# Redesigning a nanobody against a bacterial maltose/galactoside acetyltransferase

Target sequence: MDDQDARARAGLLFDAAWPPYRTLKARAHDLCRRYNALDELDPARAEILPQLFAGLGPEAYVRGPLYVNCGFHTTIGARFFANFNLTLLDDVPVTIGDDVQLGPGVTIAAGTHPLLASERRHLTYPDGHTGGAEYGDPVVIEDRVWLGANVTVMPGVTIGHDAVVGAGSLVTHDVPAGWLVFGTPARPIREITEADSVHSPTSAVYGRLNSQRRPAGADGH

Starting nanobody, numbered sequentially along the chain: QVQLVESGGGLVQAGDSLRLSCAASGLPLKRYRMGWFRQAPGREREFVASISRNGFTYYGTDSVKGRFAISRDNAKNTMYLQMNSLKPEDTAVYYCAALGRRYYRPPEEYWGQGTQVTVSS

The predicted pose of the binder on its target:
């Protein structure tokens, strides 16, 4: 029986019901259940996240509840923040950079299913097992991106560094770096520039804020 | 009118290097996920490497990871596979593929005709 994870990573049709996936996904779902049952300030929560993801940088904070289908396809950089109700469907790779912030209710979906209903039925494979057909295209969220509340990211999307996606957006196409986008489907609105600054260059208060970074878990957004 | 043409195969000795190319016509590769696959006689076609539209790379087995490197040059409409430290078990016909998976459009899948790589011991 072919390695269905290798097929998924290749961009081919793969069997999402492949028996080794059942164990790996069940482990990911159990880790999410344990994470979601712990008190927010319990230090044991931070110990679960590195077990869940294929890679996780330091100082991540995930408010939870957290719902991750695989985990073993997702790598996340440093200082990741996710507000309530992150749903991560990483049936194929998801890459998240440094300093990414997610509003509540964000959904990231890297996998998809055949549009023909007959191809979503159970298939009988040469070794006699039955399974589904799935494919997908990797999602990339570059450094310092902010996704607003209830943003949905569709398969194959790259969101360029420093971009901001407005709340409620459906992201179906790549987002250019440093742009504000929103809508259903999301459209580029305008470039983010220094004119958007809320700081005075002469303010000692703003200078101190710029020079001090808080740990991810202490940033309450 | 879509064509993918592999080149750069041949007969080499164990430990040698080869660079495979996949040149495309009739489609802009920058819009596609690209991949290399191989098939030895009597075996099923296996995944070797892929590269996303934005340059992220994925490899099929640990035995090729670290020895093989996939890359793309969108300006030349060409994809490459650098194969180092070749072993007799790397002997196969190597195929390139272009995979289009725009969620809101029919999926696309294009294959080249293959190039033979033979590694003698």
């Amino acid at each position: 029986m072919d390695d269905q994870d290798a097929r998924a990573r290749a961009g081919l049709l793969f069997d999402a019901a492949w028996p080794p996936y059942r164990t790996l996904k069940a482990r990911a779902h159990d880790l999410c259940r344990r994470y979601n049952a712990l008190d927010e300030l319990d230090p044991a929560r931070a110990e679960i996240l590195p077990q869940l993801f294929a890679g996780l940088g330091p100082e991540a904070y995930v408010r939870g509840p957290l719902y991750v289908n695989c985990g073993f396809h997702t790598t996340i950089g440093a200082r990741f923040f996710a507000n309530f109700n992150l749903t991560l469907l990483d049936d194929v790779p998801v890459t998240i950079g440094d300093d990414v912030q997610l509003g509540p209710g964000v959904t990231i979906a890297a996998g998809t299913h055949p549009l023909l209903a007959s191809e979503r039925r159970h298939l009988t494979y040469p070794d006699g097992h039955t399974g589904g057909a799935e494919y997908g295209d990797p999602v990339v969220i570059e450094d310092r991106v902010w996704l607003g509340a209830n943003v949905t990211v569709m398969p194959g999307v790259t969101i360029g560094h420093d971009a901001v996606v407005g709340a409620g957006s459906l992201v179906t196409h790549d987002v250019p770096a440093g742009w504000l986008v929103f809508g259903t489907p999301a459209r580029p609105i305008r470039e983010i520039t220094e004119a958007d600054s809320v700081h005075s260059p002469t303010s000692a208060v703003y200078g101190r804020l710029n020079s001090q970074r808080r740990p991810a878990g202490a940033d309450g957004h | 009118q879509v064509q993918l043409v592999e080149s750069g195969g041949g007969l080499v000795q164990a430990g040698d290097s080869l660079r495979l190319s996949c040149a495309a016509s009739g489609l802009p590769l920058k819009r596609y996920r690209m991949g290399w696959f191989r098939q030895a006689p009597g075996r099923e076609r296996e995944f070797v490497a892929s590269i996303s539209r934005n340059g992220f790379t994925y490899y099929g087995t640990d035995s090729v990871k670290g020895r093989f490197a996939i890359s793309r040059d969108n300006a030349k409409n060409t994809m490459y596979l650098q194969m180092n430290s070749l072993k007799p078990e790397d002997t196969a016909v190597y195929y390139c593929a272009a995979l289009g998976r725009r969620y809101y459009r029919p999926p696309e899948e294009y294959w080249g005709q293959g190039t033979q790589v033979t590694v003698s011991s």

The structures and binding outcomes below are computed predictions, not measurements.

## Round 1

For the nanobody variant R53->K, N54->S and Y103->R, in which direction does binding change?

Prediction: Sharply downward, so the starting sequence remains the working design.

Originally, binder R53 forms a salt bridge with target D174 and a hydrogen bond to the G156 backbone. Binder N54 rests on target V140 and hydrogen-bonds to T158, while binder Y103 covers target M154. The variant has no reliable pose, though arginine may be a poor partner for that nonpolar methionine.

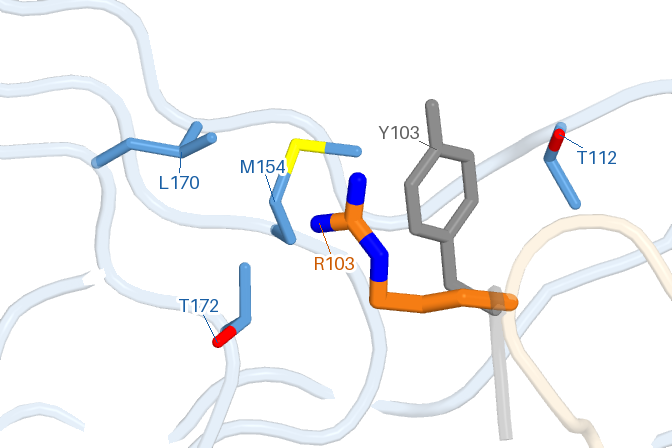
Y103->R is shown with the old side chain in gray, the new one in orange, and target T112, M154, L170 and T172 in blue. Each close-up shows one of several predicted models, with close polar atoms joined by dashes; the text counts only contacts that most of the models share.

## Round 2

What happens to binding with R33->E, N54->Q and R101->Y?

Prediction: It gets much weaker, and the substitutions are dropped.

Binder R33 pairs with target D137 and hydrogen-bonds to the R9 backbone, while binder R101 lies along target Y135, G136 and D137. Glutamate at 33 could turn attraction to D137 into repulsion, but the variant's placement is too uncertain to confirm this.

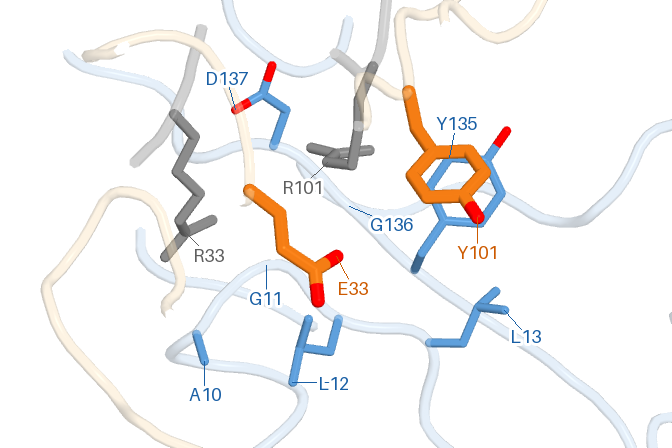
R101->Y and R33->E appear with target A10, G11, Y135 and D137.

## Round 3

Is binding lost with R33->K, F56->D and Y104->L?

Prediction: Yes, it declines steeply. The working design stands.

Binder F56 sits against target T95 and V140, and binder Y104 against target H173. Lysine preserves the charge at 33, whereas aspartate at 56 brings a charge to a largely nonpolar patch. That may be costly, although the new contacts cannot be established.

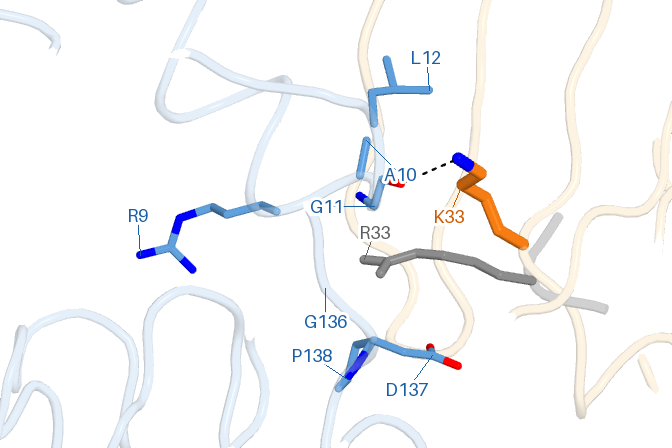
R33->K is drawn beside target R9, A10, G11 and D137.

## Round 4

Do N54->D and Y103->W help or hurt?

Prediction: They hurt binding, and neither is kept.

Aspartate lacks the amide donor that binder N54 can offer target T158, and tryptophan needs more room than tyrosine beside target M154. Either could matter, but no dependable pose emerges to distinguish them.

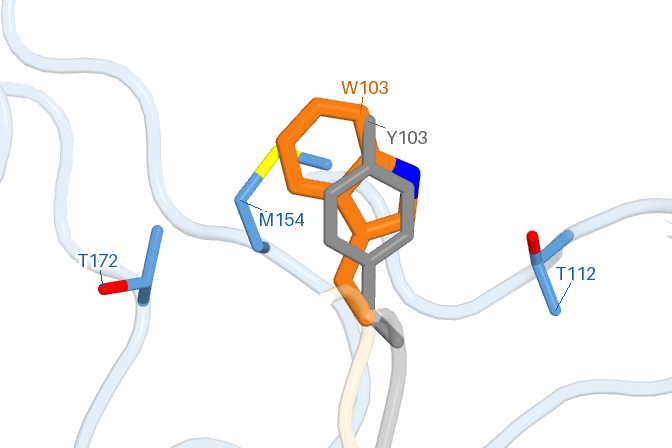
Y103->W appears with target T112, M154 and T172.

## Round 5

Which way does binding move for the Y58->W, Y103->H and Y104->M variant?

Prediction: Downward, leaving the working design unchanged.

Binder Y58 contacts target R9 and P93, while the tyrosines at 103 and 104 meet target M154 and H173, respectively. The replacements differ in shape and may fit less closely, but their positions on the target are unresolved.

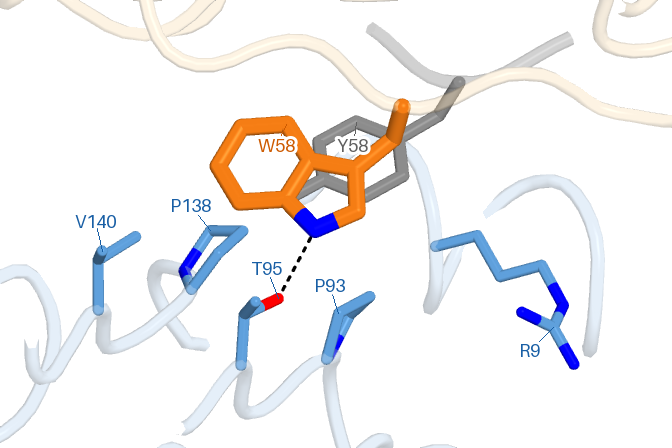
Y58->W is shown near target R9, P93 and P138.

## Round 6

What happens to binding if we choose N54->T, Y58->V and R101->H?

Prediction: It weakens greatly, so the variant is set aside.

Valine cannot match the reach of binder Y58 toward target R9 and P93. Histidine at 101 is shorter than arginine and usually neutral, offering less attraction to target D137. Both explanations are tentative, since the variant does not dock convincingly.

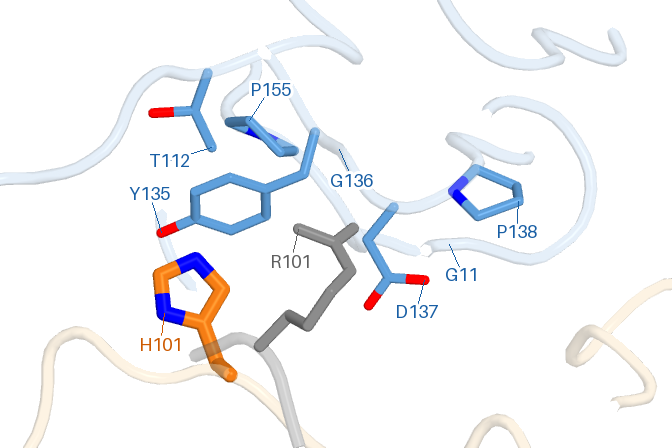
R101->H appears alongside target Y135, G136 and D137.

## Round 7

Is binding lost with R53->Q and P107->T?

Prediction: Yes, it falls markedly, and both substitutions are discarded.

Neutral glutamine cannot reproduce the salt bridge from binder R53 to target D174. Binder P107 only grazes target Y135, but its ring may restrain the CDR3 loop. Without a trustworthy complex, lost charge and added flexibility both remain possible causes.

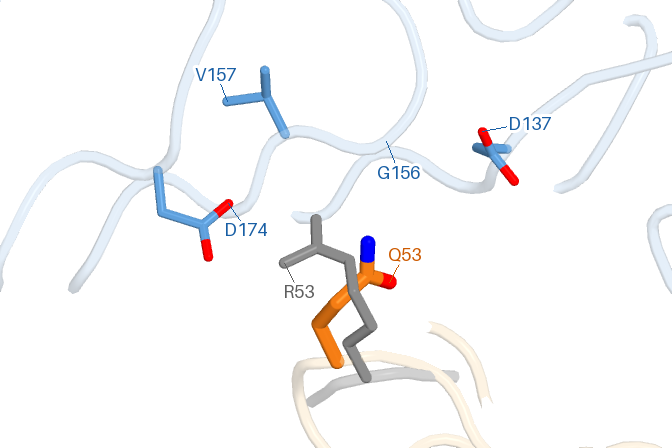
R53->Q is drawn with target G156, V157 and D174.

## Round 8

Do R101->P, Y104->F and P107->Y help or hurt?

Prediction: They hurt binding. The working design stays as it is.

Proline at 101 removes the long side chain lying against target Y135 through D137. Adding one proline while removing another may also reshape CDR3, though the model leaves the new arrangement uncertain.

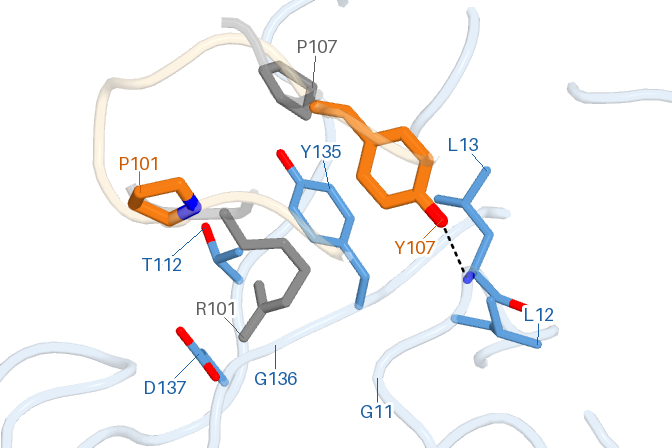
R101->P and P107->Y appear near target Y135, G136 and D137.

## Round 9

For L99->K, R101->V and Y103->W, what is the direction of any change in binding?

Prediction: Strongly downward, so nothing carries forward.

Binder L99 touches target G11, and binder R101 follows the loop bearing target D137. Valine may be too short to cover that loop, and tryptophan may fit poorly at target M154. No reliable pose is available to check either idea.

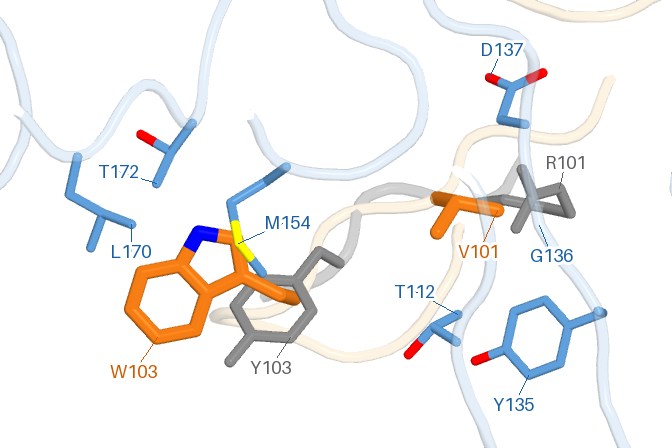
R101->V and Y103->W are shown with target Y135, D137, M154 and T172.

## Round 10

What happens to binding with R53->K, L99->R and R101->F?

Prediction: It improves greatly, and this variant becomes the working design.

Binder K53 retains arginine's links to target D174 and the G156 backbone. Where leucine simply touched target G11, binder R99 hydrogen-bonds to its backbone. Binder F101 keeps contact with target Y135 and D137 and also reaches T112 and P155, suggesting that a nonpolar ring suits this surface.

The nanobody also shifts. Binder F47 gains target L12 and binder Y104 gains target M154, while binder E44 moves away from the similarly charged target D2. Binder R33 and F56 lose target P138 and V140, respectively. No single substitution can take the credit.

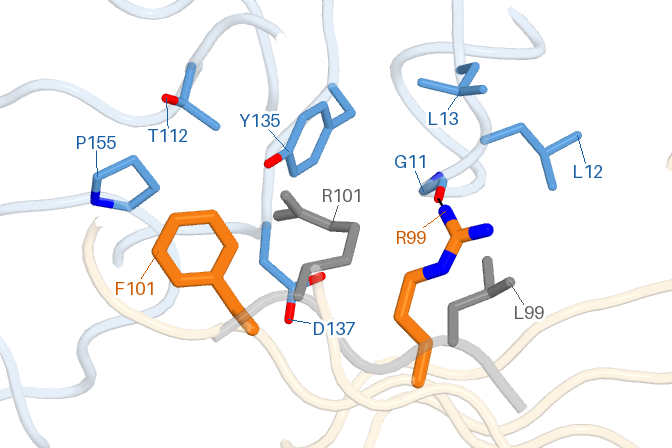
R101->F and L99->R appear among target G11, T112, Y135, D137 and P155.

## Round 11

Is binding lost with R33->Y, Y58->E and Y103->S?

Prediction: Yes, it drops sharply. The working design remains that of round 10.

Tyrosine at 33 cannot form the salt bridge to target D137. The other substitutions remove aromatic rings: binder Y58 from target R9 and A10, and binder Y103 from target M154 and T172. Lost packing is a plausible cause, but the variant cannot be placed with confidence.

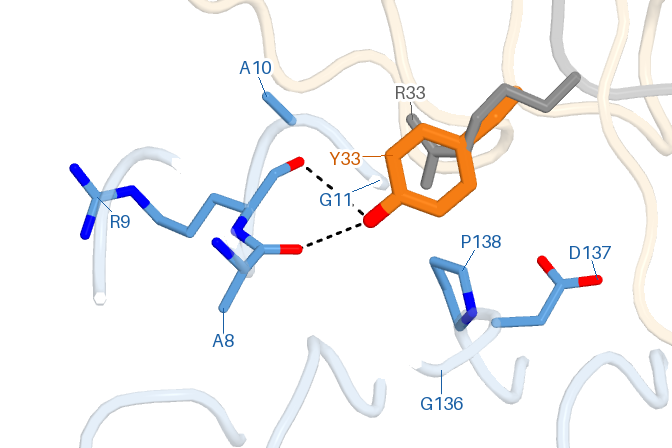
R33->Y is drawn near target A10, G11 and D137.

## Round 12

Do R33->G and Y104->L help or hurt?

Prediction: They help binding, and both enter the working design.

Glycine gives up binder R33's hydrogen bond to the target A10 backbone, its contact with G11 and its salt bridge with D137. Leucine at 104 leaves target M154 and merely brushes L115.

The gains lie elsewhere. Binder R99 now pairs with target D137 and hydrogen-bonds to the G136 backbone, and binder Y58 regains target P93. Removing one arginine may let the other settle into the site, although the two substitutions are not tested separately here.

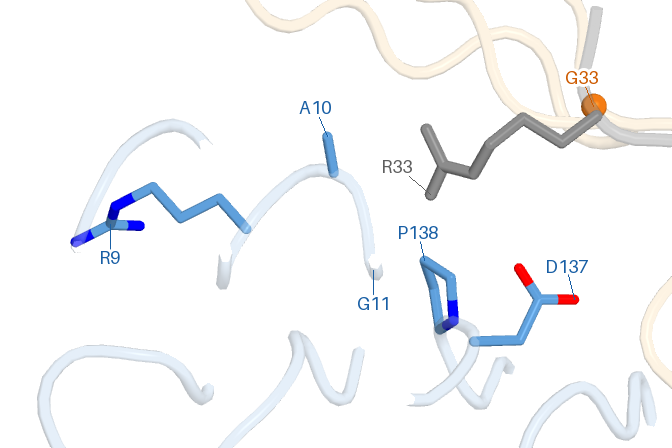
R33->G is shown with target A10, G11, D137 and P138.

## Round 13

For the Y59->F, Y103->F and L104->A variant, which way does binding go?

Prediction: Steeply downward, so the round 12 design is retained.

Binder F103 still meets target M154 and T172, and binder A104 still skims target L115. Position 59 loses only a faint touch on target A6. Binder Y58 and F101 lose target A10 and G136, respectively, while binder R99 adds packing against target G11. These modest changes do not explain so large a predicted loss.

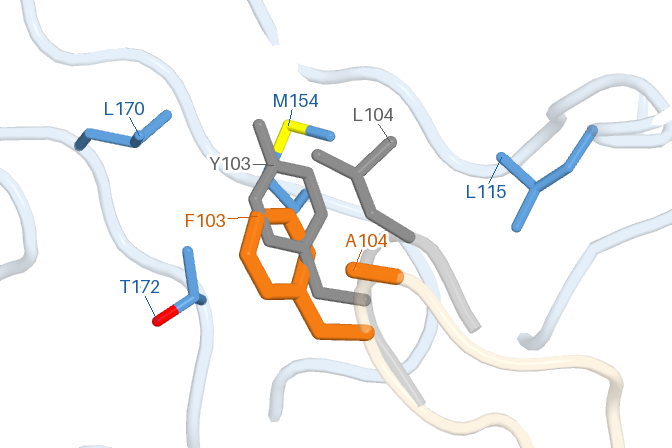
Y103->F and L104->A appear with target L115, M154, L170 and T172.

## Round 14

What happens to binding if we go with L29->F, G100->L and R105->E?

Prediction: It improves, and all three join the working design.

Binder positions 29 and 100 make no persistent target contact before or after, and 105 stays at the fringe of target L115 and Y135. The contacts therefore leave the gain unexplained. An effect on loop shape is possible, since replacing glycine restricts the backbone between binder R99 and F101.

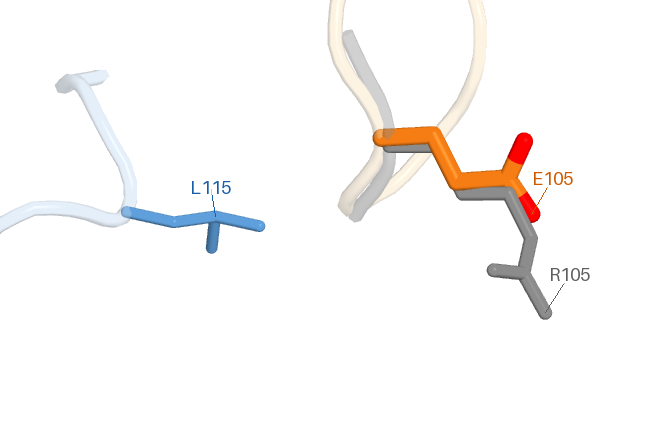
R105->E is drawn beside target L115.

## Round 15

Is binding lost with N54->R and Y103->N?

Prediction: Yes, it declines heavily. The round 14 design stays.

Binder R54 gains a salt bridge with target E142 and still touches T158, but loses the hydrogen bond there and the contact with V140. Binder N103 keeps target M154 and hydrogen-bonds to the P155 backbone, but leaves T172. Binder K53 also loses its bond to target G156, and binder F56 loses target T95. The new polar contacts apparently fail to compensate for the disturbed fit.

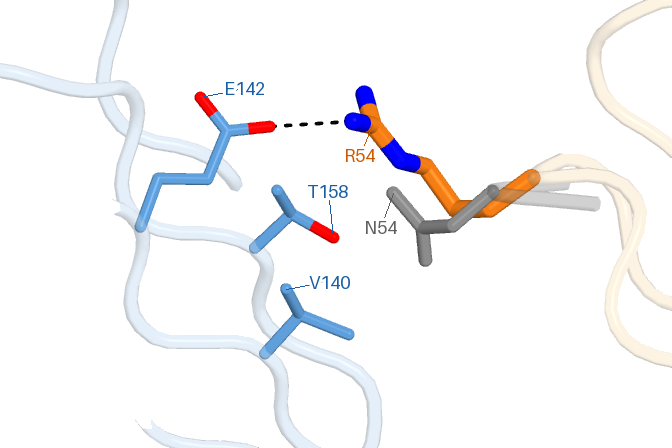
N54->R appears with target V140, E142 and T158.

## Round 16

Do F101->Q, Y103->N and P107->V help or hurt?

Prediction: They hurt binding severely, and none is adopted.

Binder F101 spans target T112, Y135, G136, D137 and P155, binder Y103 covers target M154 and T172, and binder P107 now rests on target Y135. Exchanging both aromatic rings for polar amides probably sacrifices much of this packing, though the resulting pose is unreliable.

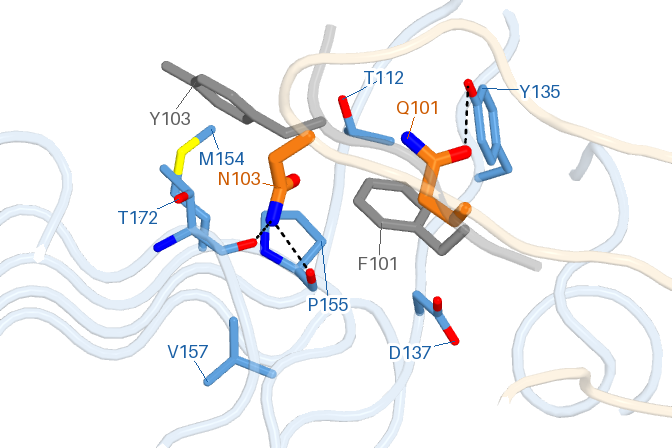
F101->Q and Y103->N are shown with target T112, Y135, M154, P155 and T172.

## The final design

The best design overall comes from round 14 and is predicted to bind far better than the start. It carries L29->F, R33->G, R53->K, L99->R, G100->L, R101->F, Y104->L and R105->E, and its interface is modelled with confidence.

Final sequence: QVQLVESGGGLVQAGDSLRLSCAASGLPFKRYGMGWFRQAPGREREFVASISKNGFTYYGTDSVKGRFAISRDNAKNTMYLQMNSLKPEDTAVYYCAARLFRYLEPPEEYWGQGTQVTVSS

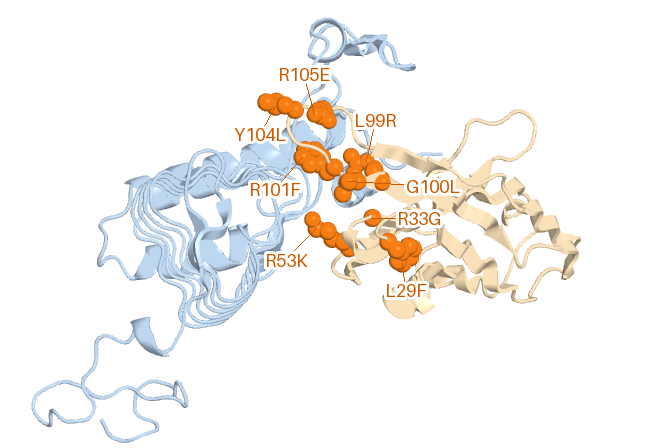
The final complex shows the target in pale blue and the binder in pale orange, with side chains that differ from the start as orange spheres.

## What this target wants from a binder

Every round combines substitutions, so preferences at individual positions are inferences.

The predictions favor positive side chains facing the target's aspartates: lysine or arginine at binder 53 for D174, and arginine at binder 99 for D137 and the G11 and G136 backbones. With R99 present, glycine can replace the arginine at 33.

They also favor aromatic packing: binder F101 against target T112, Y135 and P155, and binder Y103 against target M154 and T172. In CDR2, binder F56 covers target T95 and V140, binder Y58 meets target R9, A10 and P138, and the small amide of binder N54 bonds to target T158. Binder framework residues F37 and F47 cover target L12, and binder P107 leans on target Y135.

The predictions argue against neutralizing position 53 or trading the rings at 56, 58, 101 and 103 for small or charged side chains. Every variant that replaces N54, F56, Y58, Y103 or P107 fares worse, so preserving their fit is favored over adding a salt bridge at its expense.